# Minibinder variants against a phage protein from Gammaproteobacteria

The target was a phage protein from Gammaproteobacteria.

Target sequence: MNNNKFFMACIRDTVGSNMAFHCDDGAGYTTDIDKAAVFSKEEAQRFWDSAREFDIPVSQYWVSALSVFHVDCQHVPATTTLVDGCTRYVGFAKGQWDGNDLYWLCDGYIPVTDFHNATIYDKPDLSREDIVWIPFDRADAVKRRTFALHLLDRRTMIQAKGLKMPEWLKRQRRRKNNRTGKVRWNCPGCGKIHWQLNPYDFDGCTHWDCSEYVRRFED

Starting binder sequence: SKREQLEEGLESTEALAEAAQERLEANEANAGLDDDDEDDNQDDARRIAAKRQRLLPMREHLIREIAEQ

In silico complex, binder last:
Amino acid sequence: MNNNKFFMACIRDTVGSNMAFHCDDGAGYTTDIDKAAVFSKEEAQRFWDSAREFDIPVSQYWVSALSVFHVDCQHVPATTTLVDGCTRYVGFAKGQWDGNDLYWLCDGYIPVTDFHNATIYDKPDLSREDIVWIPFDRADAVKRRTFALHLLDRRTMIQAKGLKMPEWLKRQRRRKNNRTGKVRWNCPGCGKIHWQLNPYDFDGCTHWDCSEYVRRFED
Amino acid sequence: SKREQLEEGLESTEALAEAAQERLEANEANAGLDDDDEDDNQDDARRIAAKRQRLLPMREHLIREIAEQ
């Protein structure tokens, strides 16, 4: 069902919204999840135990389930390209990128990076000076699967898979929290831990199912 | 066809929204696994919920466009 394989991400080095993943044998990083190195649970744990604070293991299964096709501007023509006999065109907004990912015209909607939602046109509308038109097949041939950092879910993608944060990293994070002036506090409703600047002025629980949660919305 | 393209886009958008919802439910079900990570876990849940909310306008657009086919 769920495979027990992992990517190793470097969350410091995102490209636009996209998470970057370690390639095999120190060959750098990629945002293309089909080119990322794949690790067993044991290998991922060993990597994490000796890694930097921004190197984290993430479930291959969940990354794949949330992946989206994007097209990098570097792999398509930068100017309108018309091909005799072509009846399938896509258009992207000039000068707009998420990292290197293009924003595609989506008929009746705002431009989007998700290539699955790019509108395919029978012919380009060349009166649109803000749009570059290319054959659909040129874009489709170079699309890649990517994963947005904002979709990271450490509880389900790391912790629930049985991986453990190394002790050196836990100590480093506790030191950082101490320097921000936040103190550890237990919710009187559920007992769960909160880090807050004022230990005597509880702002309500962050857990939606806790009886103290509604306090966050009181005047 | 245009209808087929719109249906593929809708399927992709709904799959993302459902995957995000499954993550939120799994996040809640695994609450309390490691108290040292709780701030990170809550931040993750907020971002996933926000992403799911941003998918809803696209979903509604695609449903409307399909209905007009």

All structures and binding effects described here were inferred by computation, and none was measured.

## Round 1: Q5→Y and Q42→D

Together, the binder swaps Q5→Y and Q42→D were predicted to be strongly deleterious. Q5, in the first helix, had hydrogen-bonded to the backbone of target A118 and I120, while Q42, in the second, had rested against target T206. The variant could not be placed reliably on the target, and neither swap could be blamed individually. The starting sequence remained the working design.

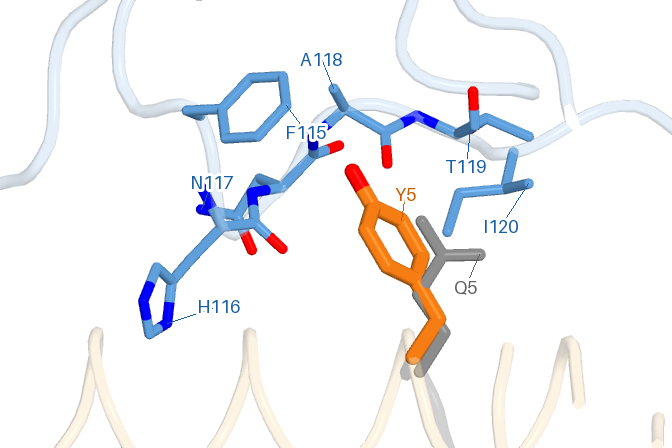
Q5→Y overlaid on the earlier pose near target F115 to I120, with the old side chain gray, the new one orange and target residues blue. Throughout, dashed lines are the polar contacts of just the one model drawn; some don't hold up in repeat predictions, and the text doesn't count them.

## Round 2: D44→Y

The predicted effect of D44→Y, in the second helix, was negative. The aspartate had formed a salt bridge with target R154 and a hydrogen bond to its backbone. No dependable model of the new complex emerged, but a bulky, uncharged ring would forfeit the salt bridge, which probably outweighed any relief of repulsion from nearby target D153.

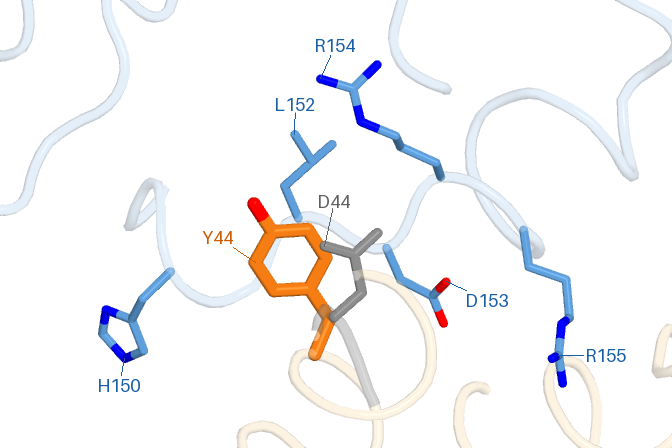
D44→Y beside target H150, L152, D153, R154 and R155.

## Round 3: E28→I and R47→M

Combining E28→I with R47→M had a strongly negative predicted effect. E28, in the first helix, had touched target W208, and R47, in the second, had touched target H150. Each also sat near a like charge, target D209 and R154 respectively, yet hydrophobic replacements brought no net benefit. The variant's placement was uncertain, and the old contacts did not explain so large a loss.

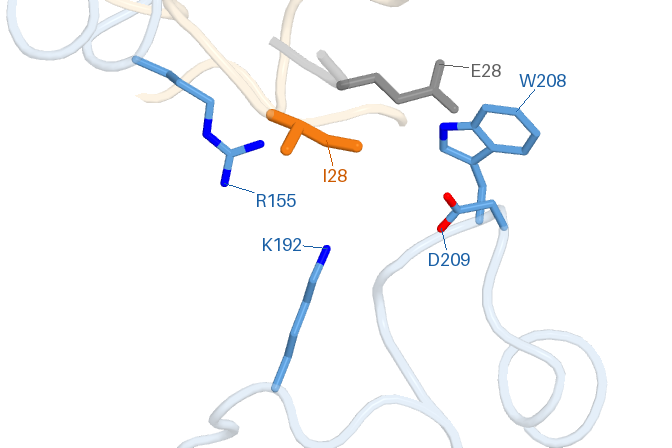
E28→I overlaid on the earlier pose, with target R155, K192, W208 and D209.

## Round 4: D37→A and D40→R

D37→A with D40→R was predicted to be highly deleterious. D37, in the loop between the helices, had hydrogen-bonded to target Q159, and D40, early in the second helix, had formed salt bridges with target R154 and R173. An arginine facing those positive charges would plausibly be repelled, although the variant had no trustworthy pose and the loop swap may also have contributed.

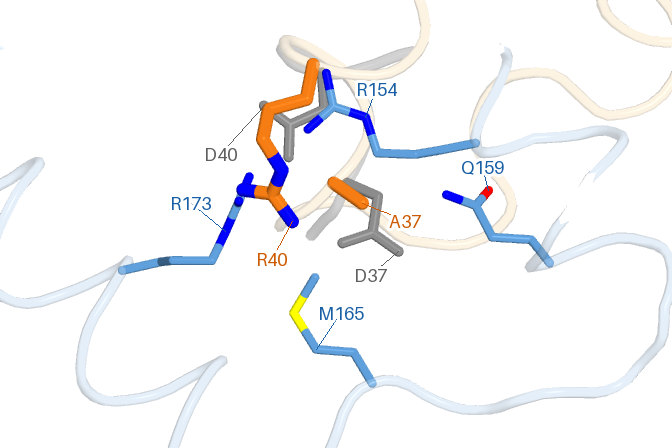
D37→A and D40→R overlaid on the earlier pose, with target R154, Q159, M165 and R173.

## Round 5: L33→Y and D40→E

The pair L33→Y and D40→E was predicted to be beneficial, and both swaps entered the working design. Loop residue L33 had made no lasting target contact, whereas the tyrosine lay against target G191 and K192. E40 preserved the negative charge and the salt bridge to target R173, and still touched target R154, though without a salt bridge in this model.

Elsewhere, binder S12 gained contact with target H116, while binder D36 lost its salt bridge to target R174. The added aromatic surface, the longer acidic side chain or both could have supplied the gain.

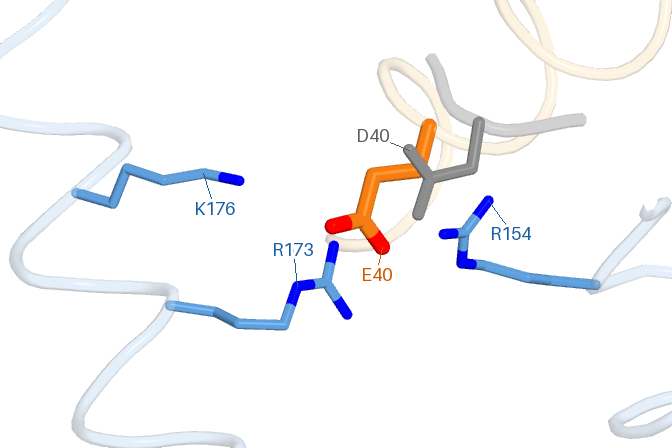
D40→E near target R154, R173 and K176.

## Round 6: D39→H and R46→Q

For D39→H and R46→Q, both in the second helix, the predicted effect was negative, and neither was kept. Histidine stayed against target W195 and reached target N177, but gave up the aspartate's salt bridge to target K182. Q46 removed a positive charge near target R216 and made no persistent contact. Losing touch with target K182 may have mattered, but the swaps were not tested separately.

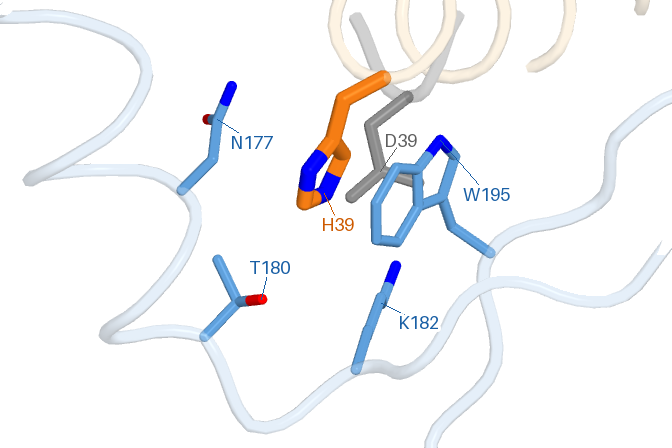
D39→H with target N177, T180, K182 and W195.

## Round 7: K51→I and L62→I

The second-helix swaps K51→I and L62→I were predicted to be strongly deleterious. I51 retained the lysine's contact with target L151 and added target H150, while binder position 62 only grazed target N117 with either side chain. Contacts shifted in both directions elsewhere: binder M58, for example, exchanged target C106 for V112. These modest changes did not account for the size of the effect.

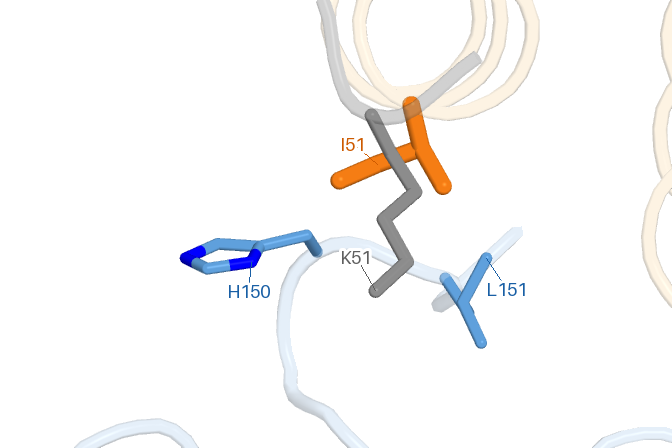
K51→I beside target H150 and L151.

## Round 8: Q5→M and N41→W

Introducing Q5→M and N41→W produced a large negative predicted effect. In the working design, Q5 touched target I120, and N41 lay against target R155 while hydrogen-bonding to target Q159. Tryptophan may have been too large for the asparagine's polar site. However, the new contacts could not be established, and the methionine's share remained unknown.

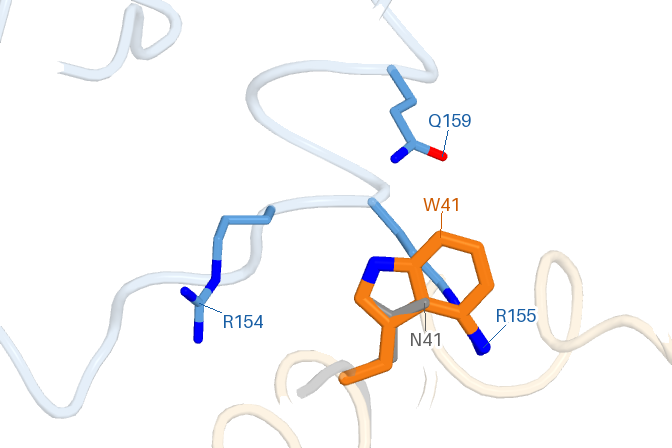
N41→W near target R154, R155 and Q159.

## Round 9: R47→H and M58→H

R47→H together with M58→H was predicted to be severely deleterious. R47 had hydrogen-bonded to the backbone of target H150, and M58, farther along the second helix, had nestled among target C106, Y109 and N117. The modelling gave no reliable arrangement for the variant. Histidine may have lacked the reach of arginine, the pliable nonpolar surface of methionine, or both.

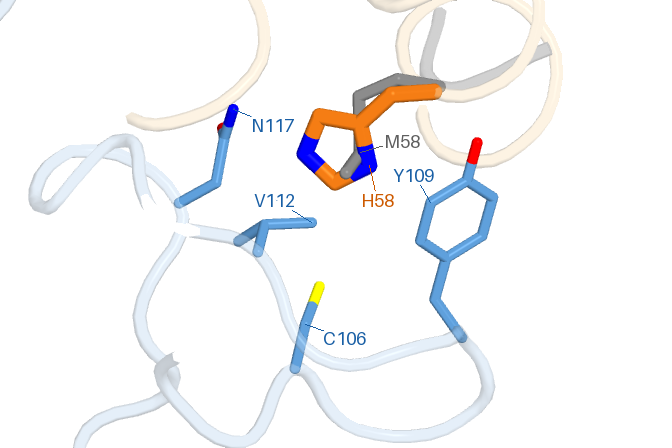
M58→H overlaid on the earlier pose, with target C106, Y109, V112 and N117.

## Round 10: H61→Y

On its own, H61→Y had a strongly negative predicted effect. The histidine, late in the second helix, had hydrogen-bonded to the backbone of target D107 and leaned against target G108 and Y109. The longer, hydroxyl-tipped ring of tyrosine may have fitted poorly against this target loop, although no convincing pose was available to support that reading.

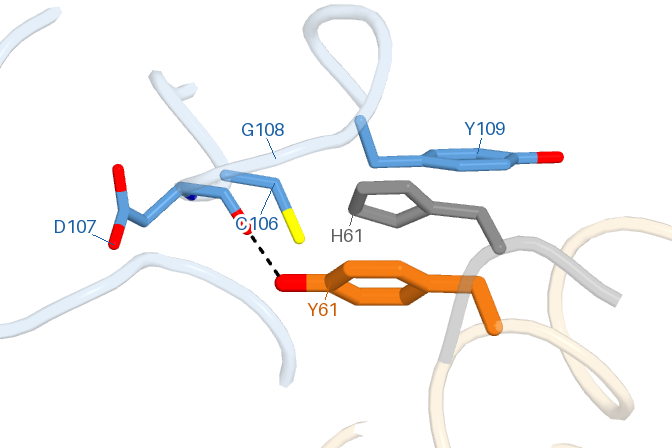
H61→Y beside target C106, D107, G108 and Y109.

## Round 11: R23→M

R23→M, in the first helix, was predicted to be strongly beneficial and was carried into the working design. Methionine kept the arginine's contacts with target W62, L66, D153, T156 and M157, while giving up a salt bridge to target D153 and a hydrogen bond to the backbone of target L151. Binder N27 gained a backbone hydrogen bond to target T156, and binder D35 a salt bridge to target R155.

The tryptophan, leucine and methionine made this target site substantially nonpolar. An uncharged side chain probably suited it because burying arginine means stripping water from its charge, a cost that a salt bridge does not always repay.

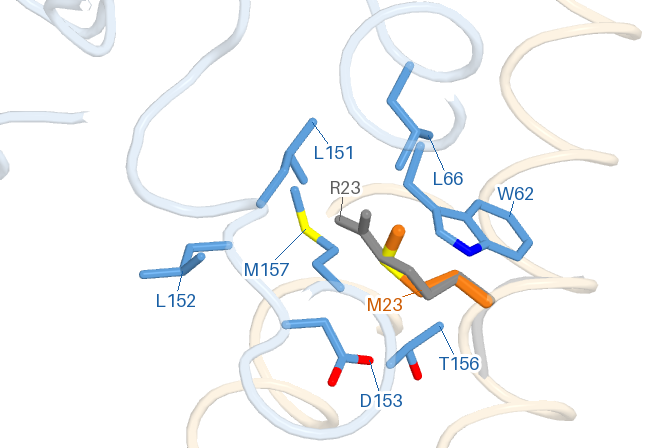
R23→M among target W62, L66, L151, D153, T156 and M157.

## Round 12: M23→L

At the same position, M23→L was predicted to be neutral, so methionine stayed. Leucine touched target W62, D153, T156 and M157 but no longer reached L66, and binder L16 lost contact with target V68. The similar outcome suggested that nonpolar character mattered more here than exact shape.

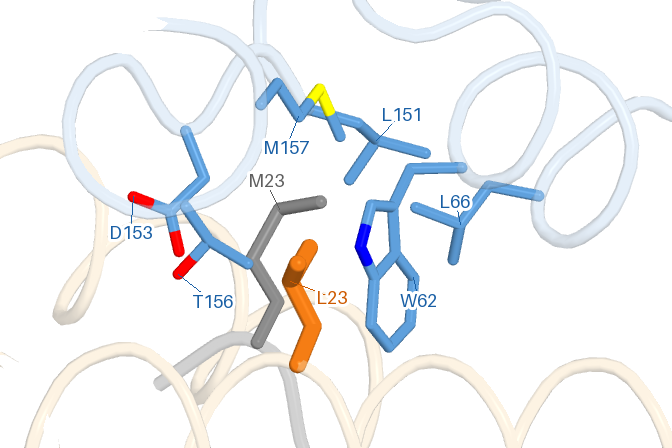
M23→L among target W62, L66, D153, T156 and M157.

## Round 13: E65→M

The predicted effect of E65→M was negligible, and the swap was not retained. The glutamate, near the end of the second helix, had sat close to the like charge of target D107, and methionine made contact with that residue instead. Any repulsion at this spot was apparently too weak for its removal to matter.

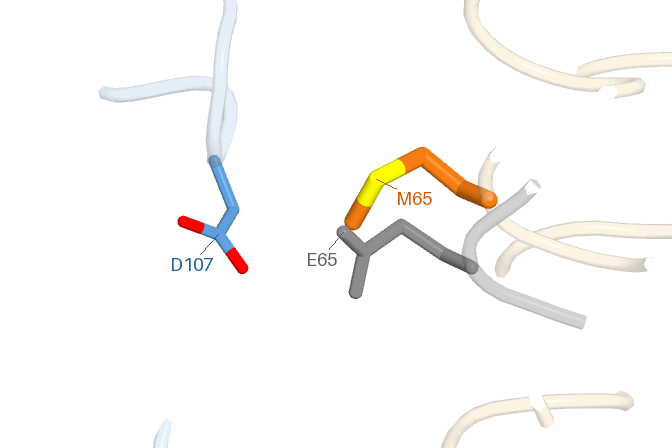
E65→M next to target D107.

## Round 14: D39→Y

D39→Y was predicted to be neutral and left the working design unchanged. Tyrosine replaced the salt bridge to target K182 with a packing contact and remained against target W195. Binder Q5 gained hydrogen bonds to the backbone of target F115 and H116, while binder E28 lost a backbone hydrogen bond to target K192. Such gains and losses may have cancelled, and a negative charge at binder position 39 appeared dispensable.

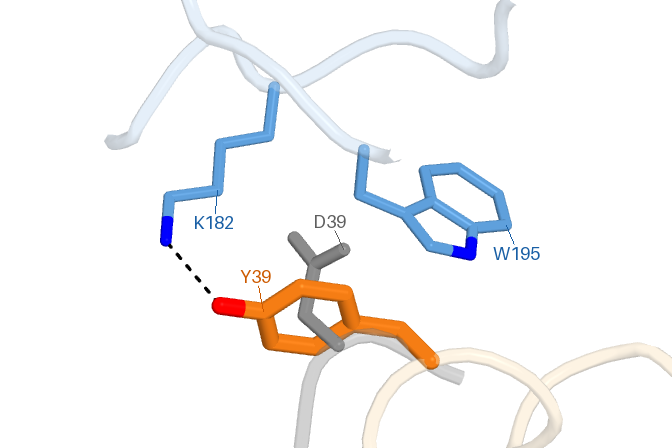
D39→Y with target K182 and W195.

## Round 15: L16→F and H61→F

Together, L16→F and H61→F had no appreciable predicted effect, and neither was adopted. F16, in the first helix, kept the leucine's contacts with target L66 and V68 and extended to target L151. F61 lost the hydrogen bond to the backbone of target D107 but lay against target C106, G108 and Y109.

That hydrogen bond was therefore not essential in this variant, which hinted that tyrosine's difficulty in round 10 came from its hydroxyl group. Alternatively, a gain at binder position 16 may have masked a loss at position 61.

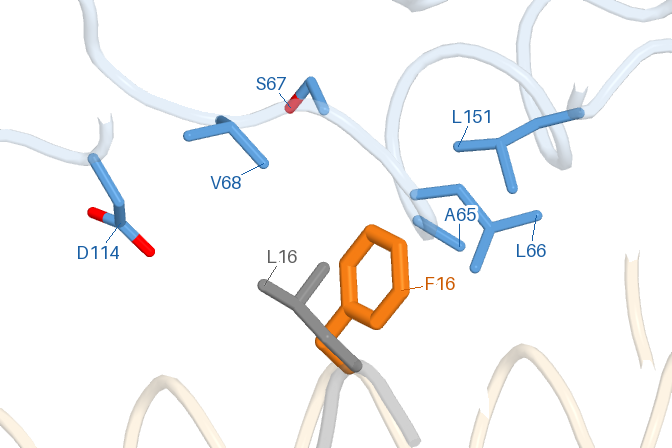
L16→F near target A65, L66, S67, V68, D114 and L151.

## The final design

The best design overall was that of round 11, which carried L33→Y, D40→E and R23→M and was predicted to bind far better than the start.

Final binder sequence: SKREQLEEGLESTEALAEAAQEMLEANEANAGYDDDDEDENQDDARRIAAKRQRLLPMREHLIREIAEQ

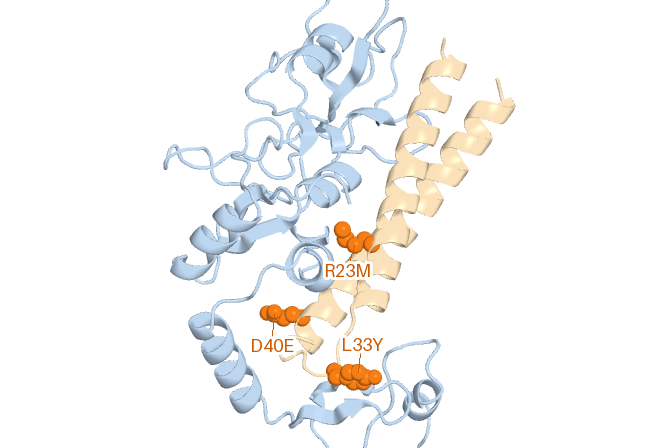
The whole final complex, with the target pale blue, the binder pale orange and the side chains from R23→M, L33→Y and D40→E as orange spheres.

## What the predictions favored

The clearest preference was for a nonpolar side chain, methionine or leucine, in place of arginine at binder position 23, facing target W62 and M157. Binder L16 and A19 extended this hydrophobic contact over target L66, and binder N27 added hydrogen bonds to target D153 and R155.

Around the binder's loop and the start of its second helix, the predictions favored acidic residues opposite the target's arginines, notably D44 against target R154 and E40 against target R154 and R173. E40 was favored jointly with Y33, which lay against target G191. Farther along, binder R47 and K51 met target H150 and L151, while binder M58 and H61 supplied a flexible nonpolar chain and a compact ring beside target Y109. Binder position 39 tolerated tyrosine, position 65 methionine, and positions 16 and 61 a pair of phenylalanines, all without predicted gain.

The predictions argued directly against tyrosine at binder positions 44 and 61. Evidence from paired swaps alone also cautioned against arginine at 40, tryptophan at 41, isoleucine at 51, histidine at 58 and the tested replacements of Q5 and R47. Removing a like charge or adding a contact was not in itself enough to improve predicted binding.